Designing a minibinder against a DUF4376 domain-containing protein

The starting design is a helical minibinder of 70 residues, set against a DUF4376 domain-containing protein from Enterobacteriaceae. Every structure and effect described here is a prediction from a structural model, plausible but not verified by experiment.

Target sequence: MTFITDAKNARYGDDGIIMADVRFDDLTSPDGTPLYLPYIATAYDSADFGPQLYSDLKSGKYGEVEPFIVTSEMLTVARLEKHDEINVWRNQQEHGSITFSLNGHRWDCDKASQDRLSASLEADRLNILPADFFWTDADNIDVPVKSTDLEAMSTAMSTTMFLQGFRIHERQRQMKEDVDALSDYQAIKDYVVGWPEEGQADNDKTRTIHAAGDG

Starting binder sequence: MTEKEREFFRAVFELHVRNKVPSASDEEIEEDFDRIIELVEEEEGADTFEDRNAVFNPLLMRYVRRKMRR

In silico complex, binder last:
Amino acid sequence: MTFITDAKNARYGDDGIIMADVRFDDLTSPDGTPLYLPYIATAYDSADFGPQLYSDLKSGKYGEVEPFIVTSEMLTVARLEKHDEINVWRNQQEHGSITFSLNGHRWDCDKASQDRLSASLEADRLNILPADFFWTDADNIDVPVKSTDLEAMSTAMSTTMFLQGFRIHERQRQMKEDVDALSDYQAIKDYVVGWPEEGQADNDKTRTIHAAGDG
Amino acid sequence: MTEKEREFFRAVFELHVRNKVPSASDEEIEEDFDRIIELVEEEEGADTFEDRNAVFNPLLMRYVRRKMRR
């Protein structure tokens, strides 16, 4: 069993952890000399000694825990990290699929669907589209389609994808501006990347955007 | 560095990683430990155990903090 013999230099991290220099009875330098080792103490530490060490540090058993101190460099890094998180979100949205409604069906709207529609329109122009041609809707229903249906789908799909792309672009720019305007380290770290829930648009997380109806 | 020093650094590395990053596999731990040790050995002027420990500890803390955020 590992025992803590002493701790010193306790200081809070940015997430409520306590970092300290800790001396363990069973960890010594190669020549056998005991030494202090940096340790990250948390309330949820799975080491048997961990939660008790955290409690002891927090209570001041080993001296006062220094508050977390934020530098301007740390703020700059936090903003850059949040910008990267926003970029990851943007890439996910740009590669995601959405749907549009047309003729009583929901249809998939993504790059693969767009490529297939382009190929179908080319086949139609070449007069080689099969007579029993169909598209499968977003509810997995096969729907017979003809030239006029393909043209309407092309218009609706292109419109939907363009407007969604613009909304994604606008949103990621707004989020980056929001982050750049924050001066509080914790506020930057806690900034939630995604579509707005409460201040701009109701509950977009539960619905697919229908650009065909949004003209 | 000596084998005793390497064993010490391994013990400290595993203490932190196994308790803070329970999802880490034995293979991941060994590869990442080796990478950190390589950086320690590349550091100019780290001639004593104390010097190497002073290089190792910040690298380990940064590594553990990064893994905890995943």
């Amino acid at each position: 069993m590992t025992f803590i013999t002493d701790a010193k230099n306790a200081r809070y991290g940015d997430d409520g952890i306590i970092m300290a220099d800790v001396r363990f009875d069973d960890l010594t330098s190669p020549d056998g000399t005991p030494l202090y080792l940096p340790y990250i103490a948390t309330a949820y530490d799975s080491a048997d000694f961990g939660p008790q060490l955290y409690s002891d540090l927090k209570s001041g058993k080993y001296g006062e825990v220094e508050p977390f101190i934020v530098t301007s460099e740390m703020l700059t890094v936090a903003r850059l990290e949040k910008h990267d998180e926003i970029n990851v979100w943007r890439n996910q949205q740009e590669h995601g699929s959405i749907t549009f409604s047309l003729n009583g069906h929901r249809w998939d709207c993504d790059k693969a669907s767009q490529d297939r529609l382009s190929a179908s329109l080319e086949a139609d122009r070449l007069n080689i589209l099969p007579a029993d041609f169909f598209w499968t809707d977003a509810d997995n229903i096969d729907v017979p389609v003809k030239s006029t249906d393909l043209e309407a789908m092309s218009t609706a799909m292109s419109t939907t994808m363009f407007l969604q792309g613009f909304r994604i672009h606008e949103r990621q720019r707004q989020m980056k501006e929001d982050v750049d305007a924050l001066s509080d380290y914790q506020a930057i770290k806690d900034y939630v990347v995604g579509w707005p829930e409460e201040g701009q648009a109701d509950n977009d997380k539960t619905r697919t955007i229908h650009a065909a109806g949004d003209g | 560095m000596t084998e005793k020093e390497r064993e010490f650094f391994r013990a400290v590395f595993e203490l932190h990683v196994r308790n803070k990053v329970p999802s880490a596999s034995d293979e991941e731990i060994e590869e990442d430990f080796d990478r950190i040790i390589e950086l320690v050995e590349e550091e100019e002027g780290a001639d004593t155990f104390e010097d190497r420990n002073a290089v190792f500890n910040p690298l380990l803390m940064r590594y553990v903090r990064r893994k905890m955020r995943r």

The binder lies on the target mainly through its first and third helices. In helix 1, E5 and F8 meet the target loop around P30, while L15 rests against target F24, Y39 and F49. Further along, binder H16, N19 and K20 make hydrogen bonds to the target strand that carries P38, Y39 and I40 and to the loop that follows it. In helix 3, binder F49 touches the P30 loop, and N57, M61, V64 and M68 line up along target P38 and I40. Binder R65 forms salt bridges with target D14 and D15.

Each trial mutates the best design so far, called the parent sequence, and is compared with it. All mutations are in the binder.

Trial 1. With L15G/K20D, predicted binding is greatly reduced, and the model finds no reliable placement for the binder. In the parent sequence, L15 lies against target F24, Y39 and F49. K20 hydrogen-bonds to target Y39 and the I40 backbone and pairs with target D45. Glycine removes the hydrophobic side chain and tends to destabilize a helix, while aspartate would bring a negative charge toward D45. Either change could be responsible.

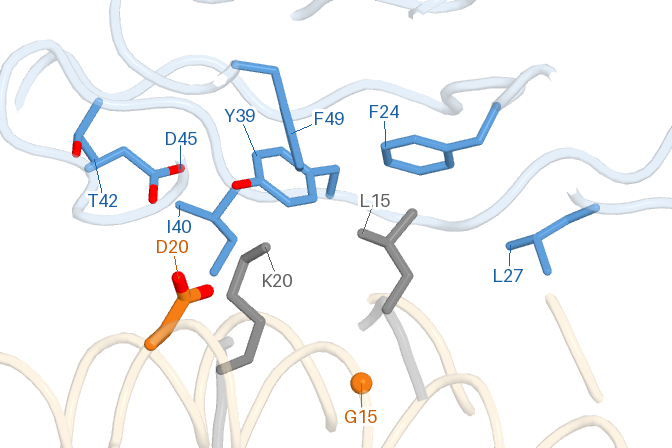
L15G and K20D beside target F24, Y39, I40, D45 and F49, with old side chains in gray, new ones in orange and target residues in blue. Each close-up shows one of several predicted models, with close polar atoms joined by dashes; the text goes by what most predictions agree on, which may be fewer bonds.

Trial 2. F8I ranks far worse than the parent sequence. The phenylalanine in helix 1 spreads across target T28, S29, P30, L35 and L37, whereas the variant has no dependable bound structure. Isoleucine is also hydrophobic, but it is shorter and branches next to the backbone. This single mutation suggests that the site needs a particular reach and shape as well as a nonpolar side chain.

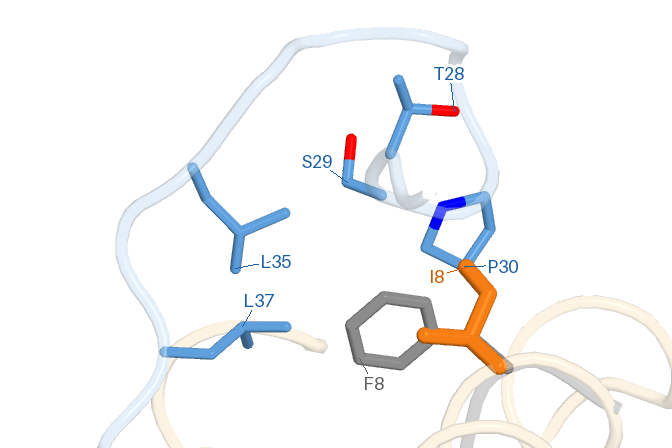
F8I, laid onto the parent's pose, with target T28, S29, P30, L35 and L37.

Trial 3. L15S is expected to reduce affinity sharply, leaving the binder's position uncertain. Serine is too small to cover target F24, Y39 and F49 as leucine does, and its hydroxyl is a poor partner for a cluster of aromatic rings. The loss of hydrophobic packing is the likely cause, and it might be enough to explain trial 1 as well.

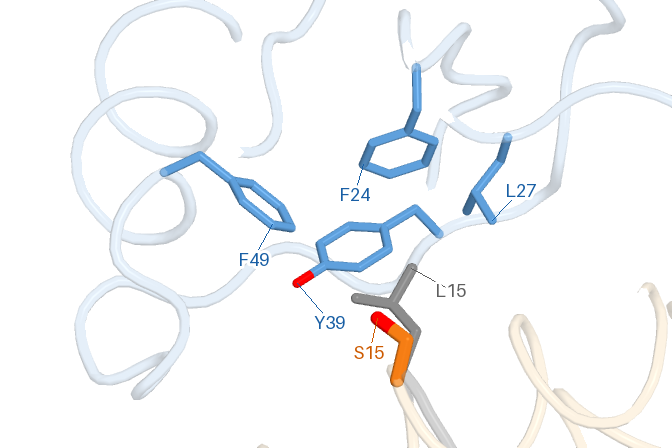
L15S, superposed on the parent's pose, near target F24, L27, Y39 and F49.

Trial 4. The predicted effect of E5L/M68N/R69K is strongly negative, and no convincing complex emerges. In the parent sequence, E5 touches target P30, M68 touches target I40, and R69 sits near the like charge of target K189. Asparagine gives up methionine's long nonpolar chain, and lysine leaves the charge repulsion unresolved. The effects of these mutations cannot be separated.

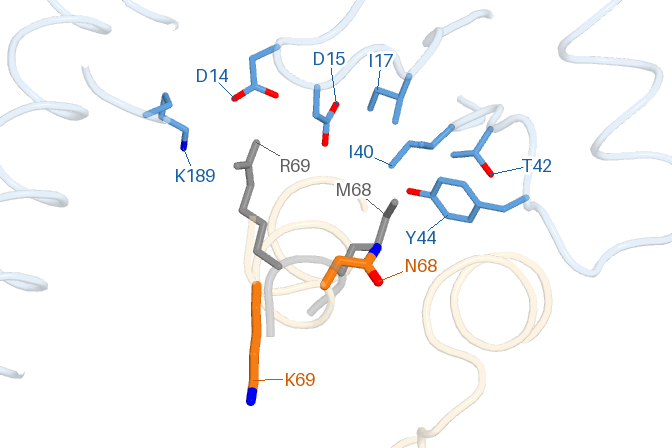
M68N and R69K, placed on the parent's pose, with target D14, D15, I40, Y44 and K189.

Trial 5. R65Q ranks worse. The arginine in helix 3 forms salt bridges with target D14 and D15 and lays its chain against target I17 and I40. Glutamine keeps only the contact with I40. Being neutral and shorter, it probably cannot serve both the acidic loop and the hydrophobic surface beside it.

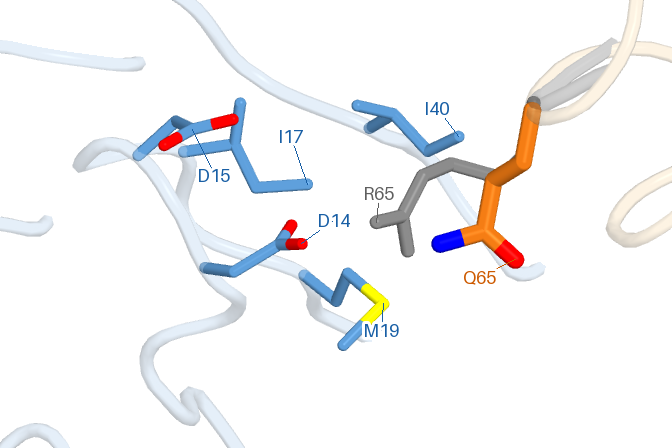
R65Q next to target D14, D15, I17 and I40.

Trial 6. For K20N/N57L, predicted binding is much reduced, with no trustworthy pose to inspect. Asparagine at 20 lacks the charge that pairs lysine with target D45, and it may be too short to reach target Y39 and the I40 backbone. Leucine replaces a polar side chain resting on target P38. Losing the lysine's polar network is a plausible explanation, although N57L may contribute.

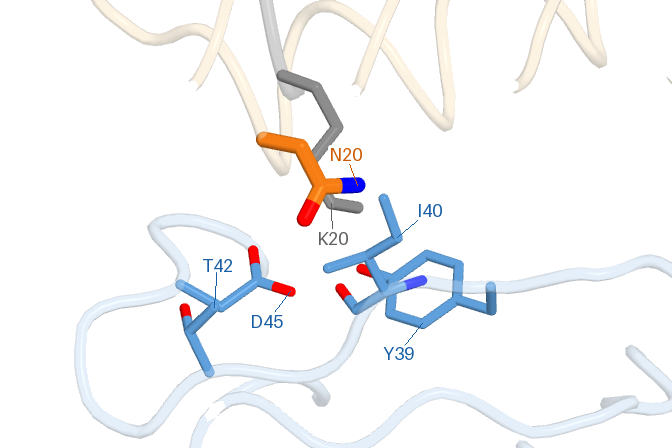
K20N with target Y39, I40, T42 and D45.

Trial 7. K4Y/N57D/R69P has a large negative predicted effect, and the model cannot settle on a binding mode. In the parent sequence, K4 only grazes target P30, N57 rests on target P38, and R69 is near target K189. Aspartate would put a charge against the nonpolar ring of P38, and proline could disturb the end of helix 3. Whatever is gained by removing the repulsion with K189 does not rescue the combination.

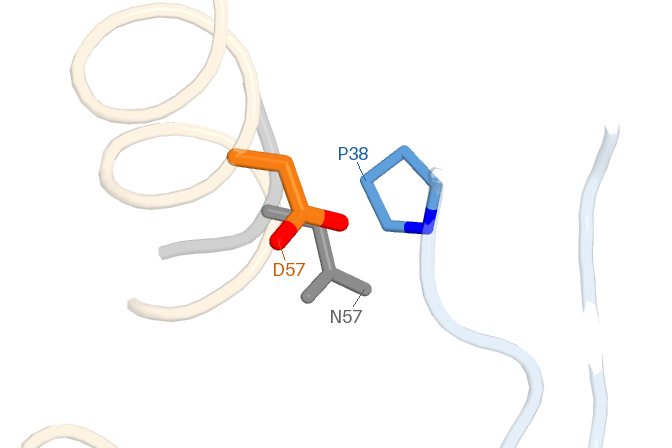
N57D beside target P38.

Trial 8. K4M/F8Y is expected to reduce affinity greatly, and the variant cannot be placed reliably. K4 makes only marginal contact with target P30, so suspicion falls mainly on position 8. Tyrosine keeps the ring but adds a hydroxyl, which may find neither room nor a hydrogen-bond partner between the target's P30 loop and its L35 and L37.

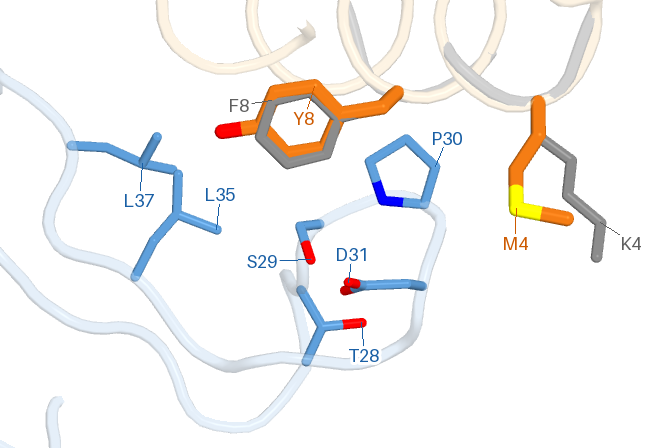
K4M and F8Y, laid onto the parent's pose, with target T28, S29, P30, D31, L35 and L37.

Trial 9. The combination K4R/E5Q/N57Y ranks far worse and yields no credible pose. The changes near target P30 are chemically modest, keeping the positive charge at 4 and removing the negative one at 5. Tyrosine is much larger than the asparagine that rests on target P38 and might crowd the strand, but the contacts do not establish a cause.

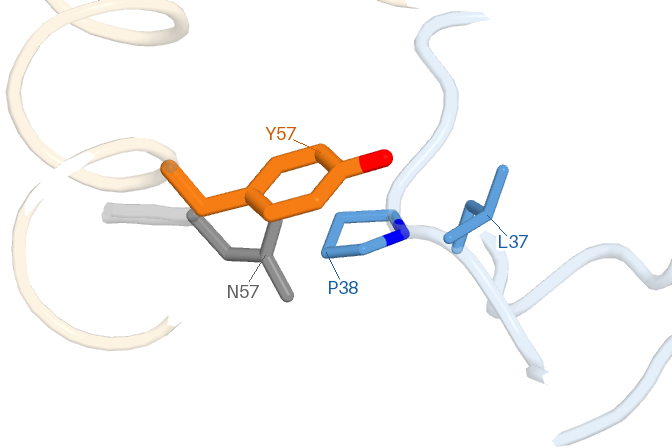
N57Y with target L37 and P38.

Trial 10. Predicted binding is heavily reduced by E5D/F8Y, and the bound arrangement is again uncertain. Aspartate keeps the charge at 5 but shortens the chain that touches target P30. F8Y has now accompanied a large loss with different partner mutations, which strengthens the case against the hydroxyl without isolating it.

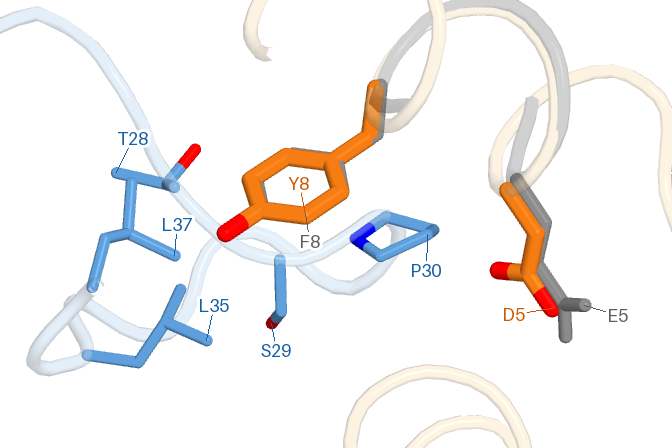
E5D and F8Y, overlaid on the parent's pose, near target T28, S29, P30, L35 and L37.

Trial 11. F8L/N57S ranks worse. Leucine keeps contact with target P30 and L35 and picks up target L27, but loses T28, S29 and L37. Serine still touches target P38. Elsewhere, binder H16 shifts its hydrogen bond from the target's P38 backbone to that of I40, and binder N19 gains one to target S46. Binder F49 and M68 lose contact with target S29 and I40, respectively. Leucine appears to be a partial substitute for the ring, better tolerated than isoleucine, though the serine's share is unknown.

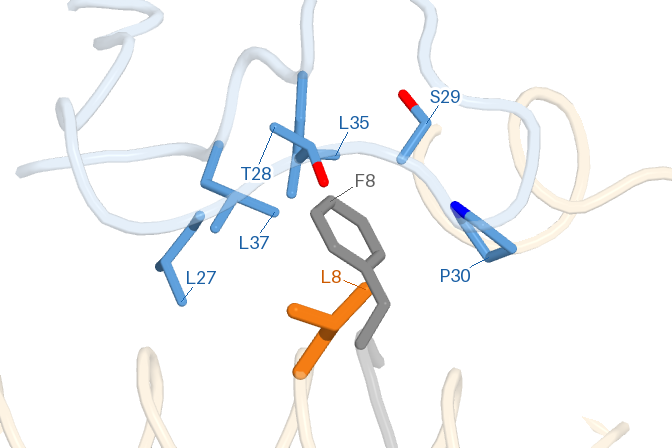
F8L among target L27, T28, S29, P30, L35 and L37.

Trial 12. With H16Q/N19T/N53L, predicted binding is improved, and this variant becomes the parent sequence. Q16 preserves histidine's hydrogen bond to the target P38 backbone and its packing on Y39. T19 likewise preserves the backbone hydrogen bond to target S46 and the contact with A47. The clearest difference is in helix 3, where N53 only brushes target L35 but L53 packs against both L35 and L37. Binder E5 meanwhile loses touch with target P30. Better coverage of the target's leucines is a reasonable explanation, but the gain belongs to the mutations as a set.

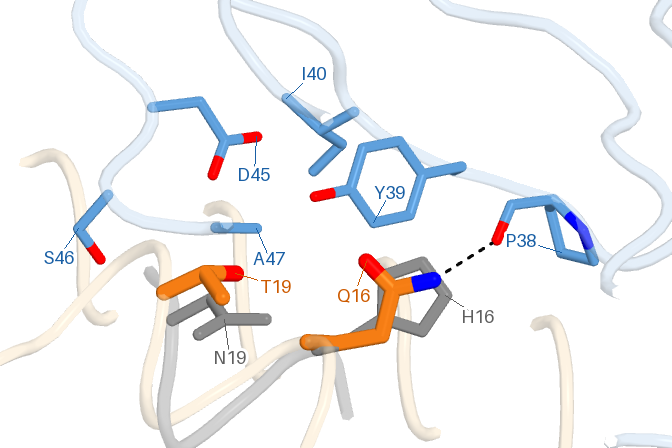
H16Q and N19T with target P38, Y39, I40, D45, S46 and A47.

Trial 13. The predicted effect of V64A/M68H is negative. Both original side chains in helix 3 pack against target I40. Alanine hardly reaches it, and histidine leaves it for a glancing contact with target T42. The loss suggests that I40 is best covered by nonpolar side chains of sufficient length.

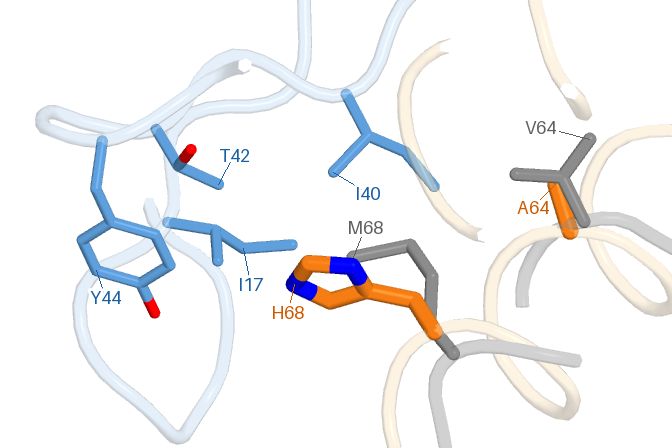
V64A and M68H near target I17, I40, T42 and Y44.

Trial 14. V12W is expected to enhance affinity and is carried into the parent sequence. Valine, between F8 and L15 on helix 1, scarcely reaches target L27 and L37. Tryptophan extends across target F24, L37, P38 and Y39. Binder E5 also regains target P30, and binder Q16 adds a hydrogen bond to the target I40 backbone. The broad indole ring probably fills a hydrophobic space that valine leaves largely empty.

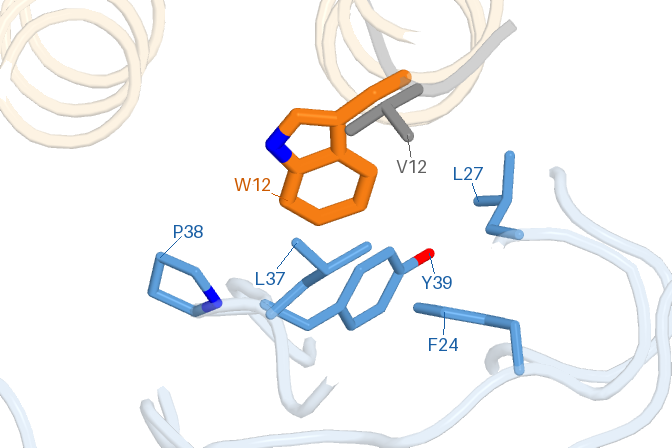
V12W with target F24, L27, L37, P38 and Y39.

Trial 15. L15S/K20M/R65K ranks far worse, with no reliable complex. Serine again removes the leucine that packs on target F24 and F49, a change that was damaging by itself in trial 3. Methionine cannot reproduce K20's polar bonds to target Y39, I40 and D45. Lysine at 65 keeps a positive charge for target D14 and D15 but lacks arginine's broad guanidinium group. With L15S present, little can be concluded about the other mutations.

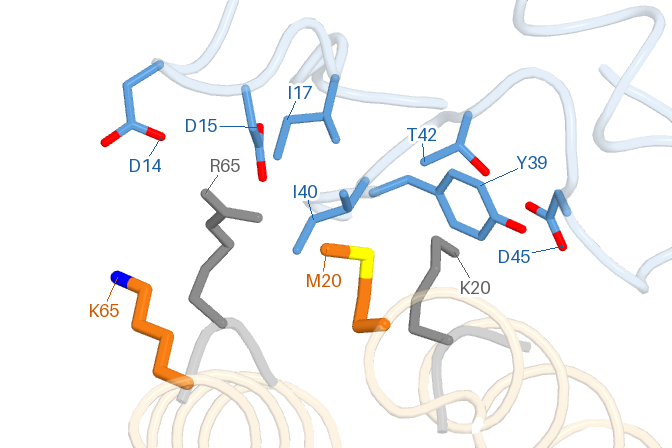
K20M and R65K with target D14, D15, I17, Y39, I40 and D45.

Trial 16. A24L/M61L has a positive predicted effect and gives a new parent sequence. Position 24 lies in a binder loop and makes no lasting target contact as either residue. L61 touches target P38 and I40, just as methionine does, and binder T19 gains a hydrogen bond to target Y39. The less flexible leucine may seat helix 3 better, but the contacts at the mutated positions do not explain the gain.

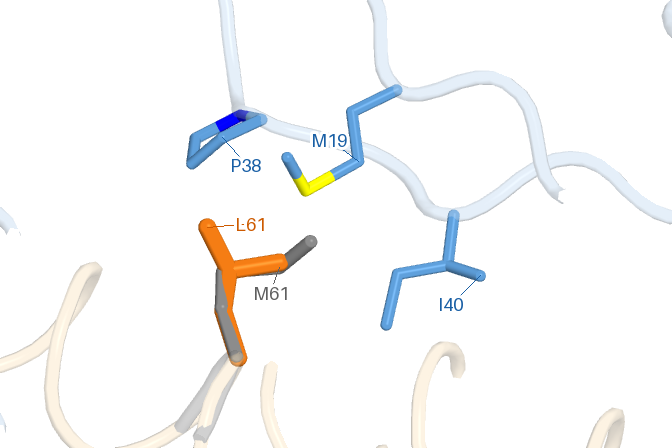
M61L, with the earlier binder laid onto the new pose, beside target M19, P38 and I40.

Trial 17. Predicted binding is greatly reduced by W12M/R66K. Methionine keeps only target L37 from tryptophan's footprint, giving up F24, P38 and Y39. Lysine at 66 loses arginine's faint contact with target E81. Binder L15 picks up target Y39, but binder T19 loses its hydrogen bond to Y39 and its backbone-to-backbone bond with target S46, and binder L53 leaves target L35. Taken with trial 14, this points to the loss of the large ring as the main cause.

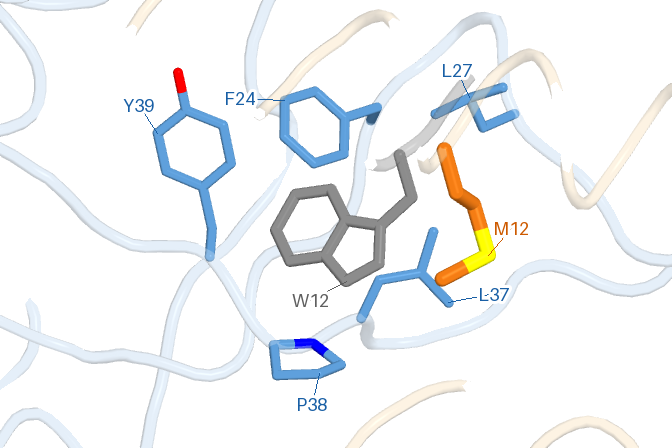
W12M with target F24, L27, L37, P38 and Y39.

The best design overall comes from trial 16 and carries V12W/H16Q/N19T/A24L/N53L/M61L. It ranks far better than the starting design, and its interface is predicted with confidence.

Final binder sequence: MTEKEREFFRAWFELQVRTKVPSLSDEEIEEDFDRIIELVEEEEGADTFEDRLAVFNPLLLRYVRRKMRR

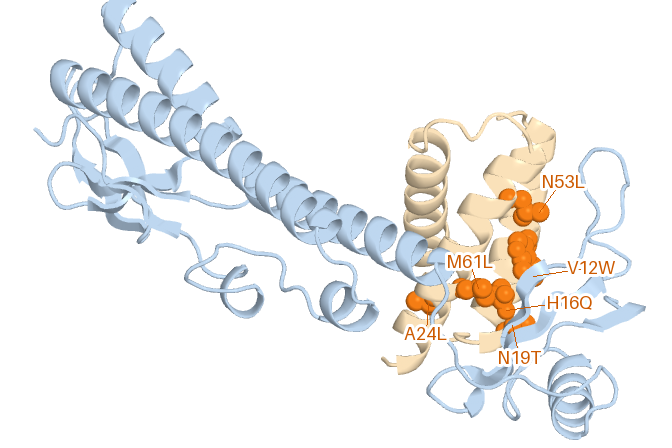
The whole final complex, with the target in pale blue, the binder in pale orange and the side chains that differ from the start as orange spheres.

The final model also shows contacts with the target's helices. Binder R35 and R62 form salt bridges with target D84 and E81, respectively, and binder P58 and L59 rest on target V77 and L80. No trial changes these positions, so their importance is untested.

For this target, the predictions favor a continuous hydrophobic face on binder helix 1. It needs phenylalanine at 8 against target L35, L37 and the neighboring loop, tryptophan at 12 across target F24 and L37 to Y39, and leucine at 15 against target F24 and F49. Helix 3 appears to complete the cover, with leucine at 53 on target L35 and L37 and nonpolar side chains at 61, 64 and 68 around target I40.

Around this core, the predictions favor long, positively charged side chains facing the target's aspartates: arginine at 65 for D14 and D15 and, on less direct evidence, lysine at 20 for D45. Binder Q16 and T19 supply hydrogen bonds to the target strand and the S46 loop. The changes to avoid are shrinking the side chains at 8, 12 or 15, putting polar groups into the hydrophobic face, uncovering target I40 and removing those positive charges.